Interviewer: The target is a DUF385 domain-containing protein from Nocardia stercoris.

Target sequence: MRIQRAANWVVTRLLRSPLAGGPGRSLILLHVVGRKSGKKYDVPVAYVRDGDELVIGSPFGWMRNLRTGEPLAVHYLGRPHTADVVVHTAADAVAADYTVICRGNKQFASFNNIRLDATGNPDTGDLRAAWELGARSARLRIR

Starting nanobody, numbered sequentially: QVQLVESGGGLVQPGRSLRLSCAASGYITSHFEMAWYRQAPGKQRELVASILGNDFTDYADSVKGRFTISRDNGKNTVYLQMNSLKPEDTAVYYCNVSFLEYWGQGTQVTVSS

Predicted starting complex, target first:
Amino acid sequence: MRIQRAANWVVTRLLRSPLAGGPGRSLILLHVVGRKSGKKYDVPVAYVRDGDELVIGSPFGWMRNLRTGEPLAVHYLGRPHTADVVVHTAADAVAADYTVICRGNKQFASFNNIRLDATGNPDTGDLRAAWELGARSARLRIR
Amino acid sequence: QVQLVESGGGLVQPGRSLRLSCAASGYITSHFEMAWYRQAPGKQRELVASILGNDFTDYADSVKGRFTISRDNGKNTVYLQMNSLKPEDTAVYYCNVSFLEYWGQGTQVTVSS
Repeated sequence: MRIQRAANWVVTRLLRSPLAGGPGRSLILLHVVGRKSGKKYDVPVAYVRDGDELVIGSPFGWMRNLRTGEPLAVHYLGRPHTADVVVHTAADAVAADYTVICRGNKQFASFNNIRLDATGNPDTGDLRAAWELGARSARLRIR
Repeated sequence: QVQLVESGGGLVQPGRSLRLSCAASGYITSHFEMAWYRQAPGKQRELVASILGNDFTDYADSVKGRFTISRDNGKNTVYLQMNSLKPEDTAVYYCNVSFLEYWGQGTQVTVSS
């Protein structure tokens, strides 16, 4: 119990530190505020960089708490930032964002049952199926 | 390292109930979004239910009103209470946390006469 709590606490603290930008997976820590409770949740999310934007995707409920035009507090590369957010829910927009993510993160594609062809492009049928099962996306611009 | 272990599956008759458990190594249930997925033979894995704190609870349309996701603060365990089970609920059920991009073995649920 105590060791387990320390391990989870260390992961969250690492993402809030200068060491968060080390080698390995690109994670950003989102500070999502629950609208019913006002409680702040620390949500680590994998991202893929596309120009000056970070692209994220999830079928999870916290994604519906994000709003285009509402700034989001984050820890990016270990430092606190505010991100401008554009949320995508339409099938074509989500598929475009997931294509970027899947090309940059094969494990994300495999995890989401999205097959990649020989050139690394995701299967369009699998992208549509993911969207029908709730997949949504967002683009973050770090201020 | 976070390890997730699913349990509680089995063979049951239609209309019966099962409770699945997801025991996590590490203290993650209150800090991370946890989810149950399922995969039937020949089908894609689908999100069944997810939970983050008291503010974010979500269900697939096919299970709303029948399944309830919950967590036990302090036991690092997430549950899926499955009531009024139907043959189409037959699948391997997996739990996962939002940033871990791997799958364990899951637990089999079979609903059959």

Designer: Every structure and binding effect here is a computer prediction, not a measurement.

Interviewer: Which way do Y27K and F56L together move binding?

Designer: Downward, in the prediction. The binder's Y27, in CDR1, rests against target R5, while its F56, in CDR2, nestles among target V32, G34, Y41, G61, W62 and N65. The mutant has no reliable pose. Charge repulsion from lysine or the loss of an aromatic ring could be responsible.

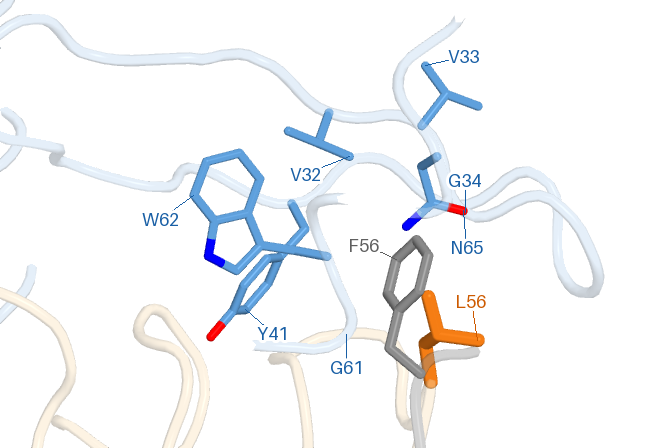
F56L near target Y41, G61, W62 and N65, with the old side chain gray, the new one orange and target residues blue. The close-ups each come from a single predicted structure, whose polar contacts are dashed; the discussion ignores those that don't recur across predictions.

Interviewer: Does L52F make a better or a worse binder?

Designer: A worse one, as modelled. L52 in CDR2 leans on target Y41. A rigid ring may fit poorly there, though the mutant's placement is too uncertain to tell.

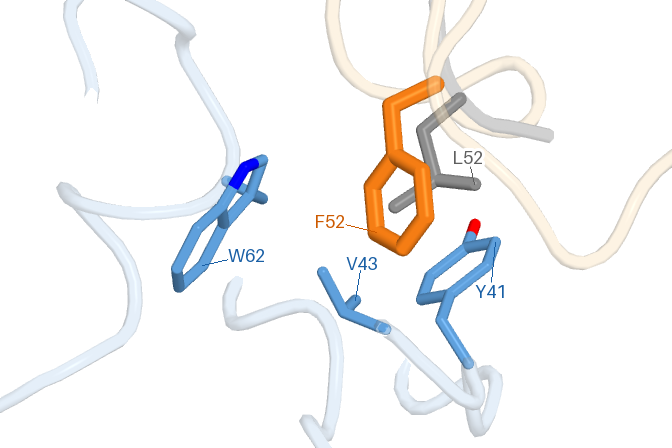
L52F beside target Y41, V43 and W62.

Interviewer: Say whether S98A raises binding.

Designer: It is predicted to, and this mutant becomes the reference. Both serine and alanine at this CDR3 position touch target F60, and shedding a hydroxyl plausibly suits that nonpolar neighbor. The pose also shifts: binder R45 and D58 gain hydrogen bonds to target N113 and G61, while binder E33 loses its bond to G61 and Y37 leaves F60.

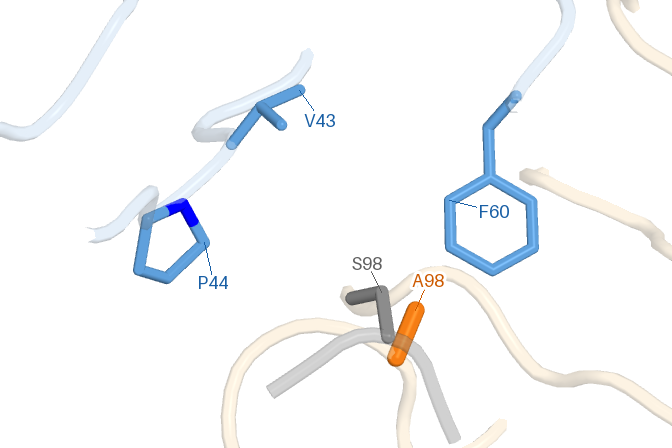
S98A with target V43, P44 and F60.

Interviewer: Against the new reference, do N54F and Y102F improve binding?

Designer: No, predicted binding declines. The backbone of N54, in CDR2, hydrogen-bonds to target Y41, and Y102, in CDR3, touches target A6. Both swaps remove polar groups, but with no trustworthy pose I can't say which matters.

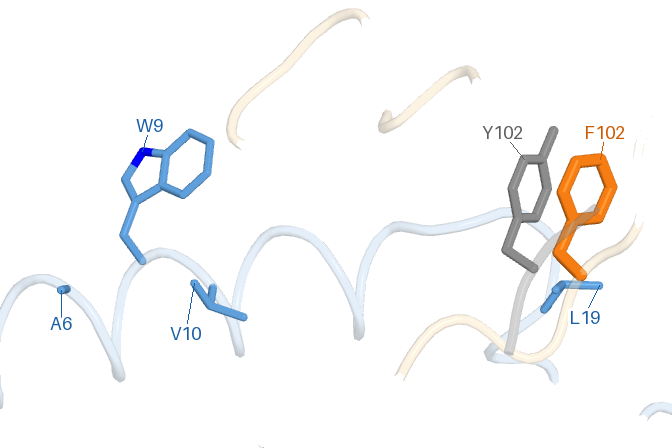
Y102F near target A6, W9, V10 and L19.

Interviewer: Would you expect F56Y to loosen the hold?

Designer: Yes, it is expected to loosen. The swap adds only a hydroxyl, yet the model cannot place the mutant with confidence. The phenylalanine's niche by target Y41, G61 and W62 may be particular about shape.

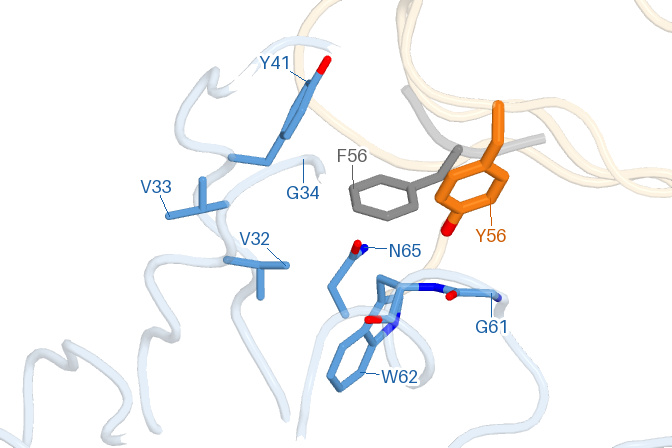
F56Y among target V32, Y41, G61, W62 and N65.

Interviewer: In what direction, if any, does E101F move binding?

Designer: Upward, by prediction, so it joins S98A in the reference. Glutamate at this CDR3 position touches only target F111, whereas phenylalanine reaches A46, Q107, F108 and F111. That largely hydrophobic patch probably prefers a ring to a charge. As the pose adjusts, binder F32 picks up target L14, and binder F56 loses target V32.

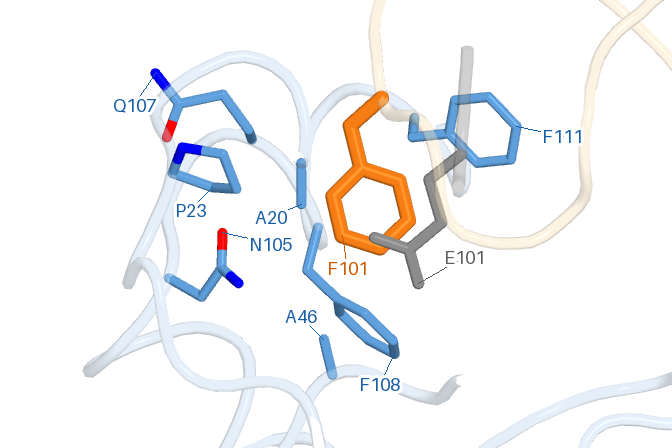
E101F with target A46, Q107, F108 and F111.

Interviewer: Is the mutant with L52M and F101M better or worse?

Designer: Worse, the model says. M52 keeps leucine's contacts with target Y41 and W62 and adds V43. M101 gains a backbone hydrogen bond to target Q107 but loses A46, and binder F32 comes off target L14. Flexible methionines may fill these sites less snugly, though their effects can't be separated.

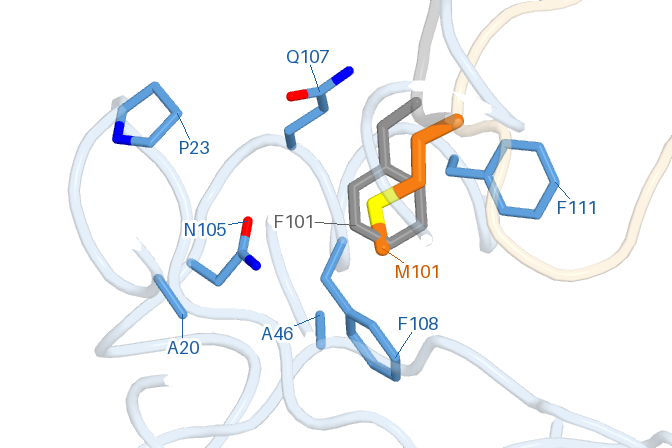
F101M with target A46, Q107, F108 and F111.

Interviewer: Tell me whether E33Y raises binding.

Designer: It doesn't; it lowers predicted binding. E33, in CDR1, lies against target F60 and hydrogen-bonds to W62. Tyrosine touches both and bonds to the backbone of target G61 instead. Binder Y37 regains F60, but binder F32, L52 and A98 lose target L14, W62 and F60, respectively. The bulkier ring seems to make its contacts at its neighbors' expense.

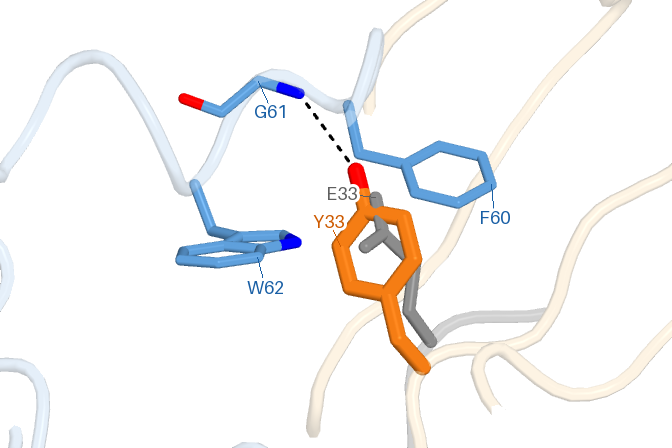
E33Y beside target F60, G61 and W62.

Interviewer: Do L52F and F56W improve on the reference?

Designer: No, computed binding falls sharply, and no dependable pose emerges. In the reference, both binder residues press on target Y41 and W62, so enlarging both could overcrowd that spot. L52F already fares poorly alone, and tryptophan's share is unknown.

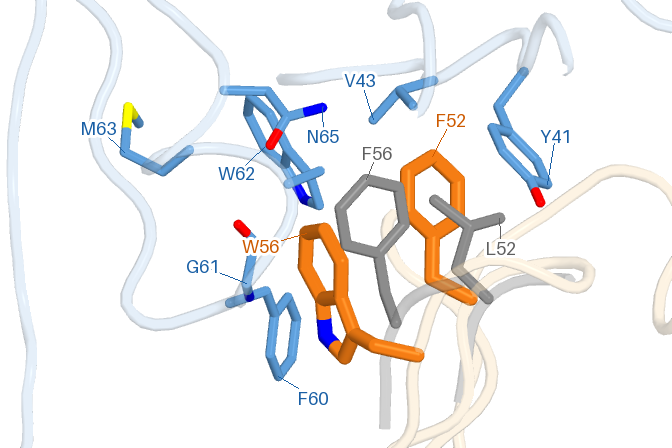
F56W and L52F, overlaid on the earlier design's pose, near target Y41, V43, G61 and W62.

Interviewer: Should G53W loosen the hold?

Designer: Yes, greatly, according to the prediction. G53 in CDR2 only grazes target Y41, and the mutant has no convincing placement. The loop may need glycine's small size or its unusual backbone freedom.

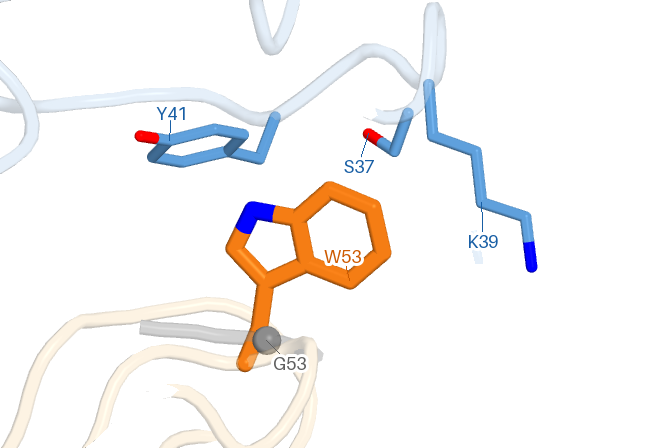
G53W near target S37, K39 and Y41.

Interviewer: Where do F56L and L100Y take binding?

Designer: Far downward, as modelled, with the pose unresolved. Leucine removes the binder ring that meets target Y41, G61, W62 and N65, while L100, in CDR3, merely brushes target L19, A20 and F111. Losing the ring is a plausible cause, but F56L never appears alone.

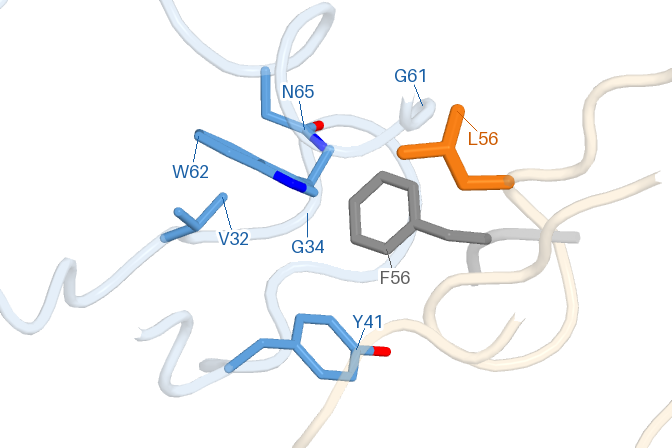
F56L among target Y41, G61, W62 and N65.

Interviewer: Do F32L and G53N give a better binder or a worse one?

Designer: A much worse one, by prediction. F32 in CDR1 spans target V11, L14 and P44, which leucine may cover less well, and asparagine replaces the glycine beside target Y41. Either could explain why the model finds no firm pose.

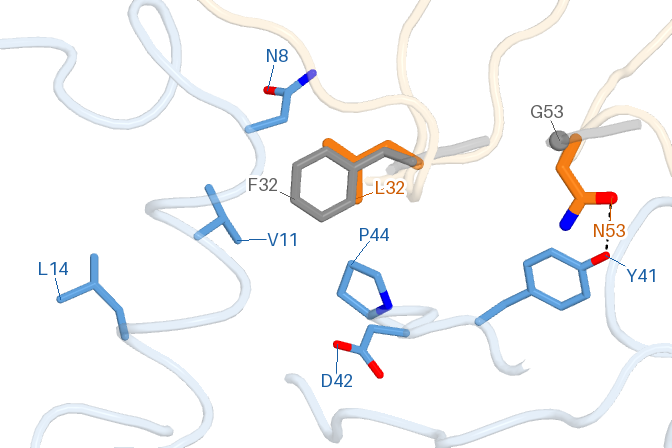
F32L and G53N with target V11, L14, Y41 and P44.

Interviewer: Say whether H31F with D55Q raises binding.

Designer: No, the pair lowers predicted binding steeply. H31, in CDR1, has only glancing contact with target A7 and D42, but D55, in CDR2, hydrogen-bonds to target S37 and Y41. Longer, neutral glutamine might break those bonds, though the uncertain pose leaves both swaps suspect.

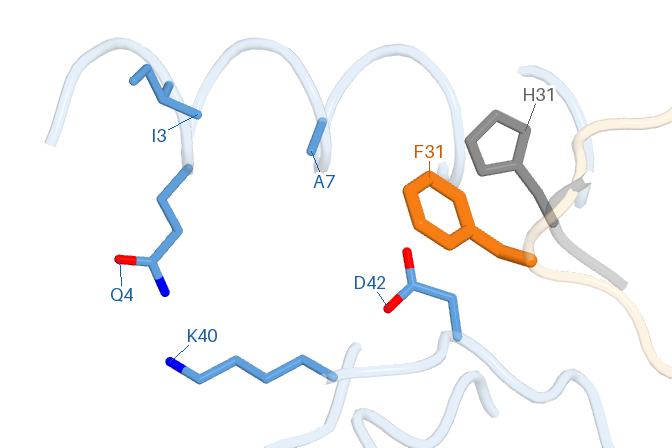
H31F near target Q4, A7, K40 and D42.

Interviewer: Compared with the reference, does F101Q improve binding?

Designer: No, modelled binding declines. Glutamine keeps target Q107 and F111 but gives up A46 and F108, and binder F32 slips off target L14. Together with the glutamate result, this suggests that the patch rewards a broad, nonpolar side chain.

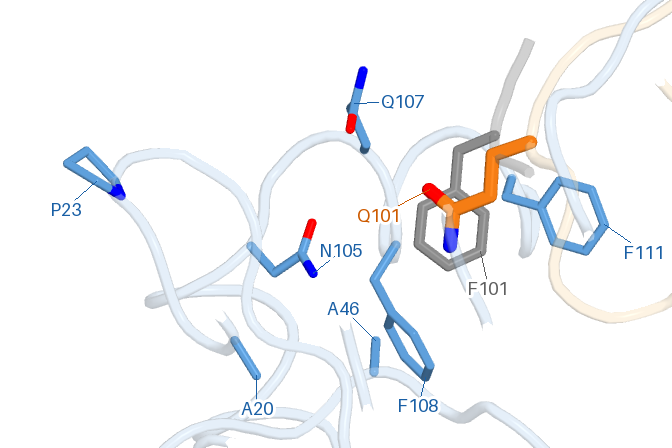
F101Q with target A46, Q107, F108 and F111.

Interviewer: Would you expect G53A to weaken the hold?

Designer: Yes, the predicted loss is large. Glycine hardly meets target Y41, yet one added methyl leaves the mutant without a credible pose. Contacts alone don't explain that. Since alanine and tryptophan both fare badly, I suspect that the loop needs a backbone shape favoring glycine.

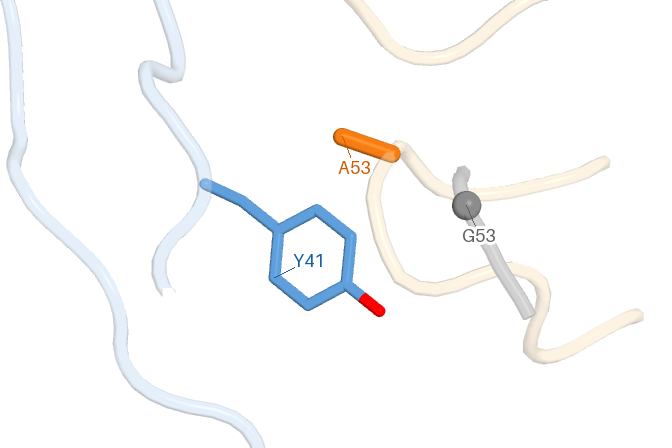
G53A, overlaid on the earlier design's pose, beside target Y41.

Interviewer: Which way do E33Q and F99P move binding?

Designer: Strongly upward, in the prediction, and both enter the reference. Q33 stays on target F60 but loses the hydrogen bond to W62. P99, in CDR3, touches target L27 and P44, just as phenylalanine does. With the shifted pose, binder H31 settles against target D42 and P44 and hydrogen-bonds to D42's backbone, while framework contacts with target F111 and N113 are lost at binder Y37, Q44 and R45. Proline may stiffen the loop, and glutamine removes a charge beside an aromatic ring, but neither can be credited alone.

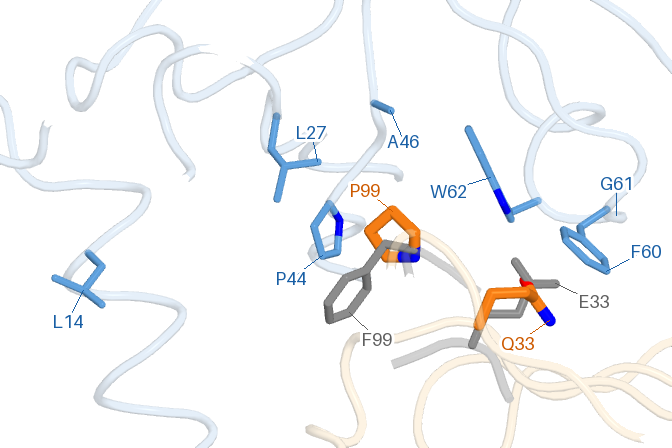
F99P and E33Q with target L27, P44, F60 and W62.

Interviewer: Which design comes out best overall?

Designer: That one, carrying E33Q, S98A, F99P and E101F. It is predicted to bind far better than the starting nanobody, with a confidently modelled interface.

Final sequence: QVQLVESGGGLVQPGRSLRLSCAASGYITSHFQMAWYRQAPGKQRELVASILGNDFTDYADSVKGRFTISRDNGKNTVYLQMNSLKPEDTAVYYCNVAPLFYWGQGTQVTVSS

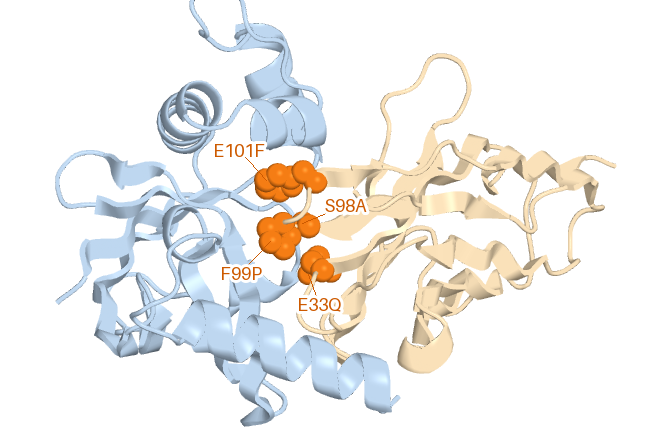
The final complex, with the target pale blue, the binder pale orange and side chains that differ from the start as orange spheres.

Interviewer: What does this target want from a binder?

Designer: The predictions favor nonpolar cover for its aromatic residues. The helical patch around target F108 and F111 suits phenylalanine at binder 101 and alanine at 98, supported by N96 and W103. Target F60, on a loop, is surrounded by binder Q33, A35, Y37, L47 and S50. Target P44, on a strand, meets binder H31, F32 and P99, with proline favored as a pair with Q33.

Around target Y41 and W62, the predictions favor leaving CDR2 as it is: leucine at 52, glycine at 53 and phenylalanine at 56. Binder D55 and D58 add modelled salt bridges to target K39 and R64, though neither is probed alone.

They disfavor glutamate or glutamine at binder 101, tyrosine at 33 or 56, phenylalanine at 52 and, most strongly, replacing the glycine at 53.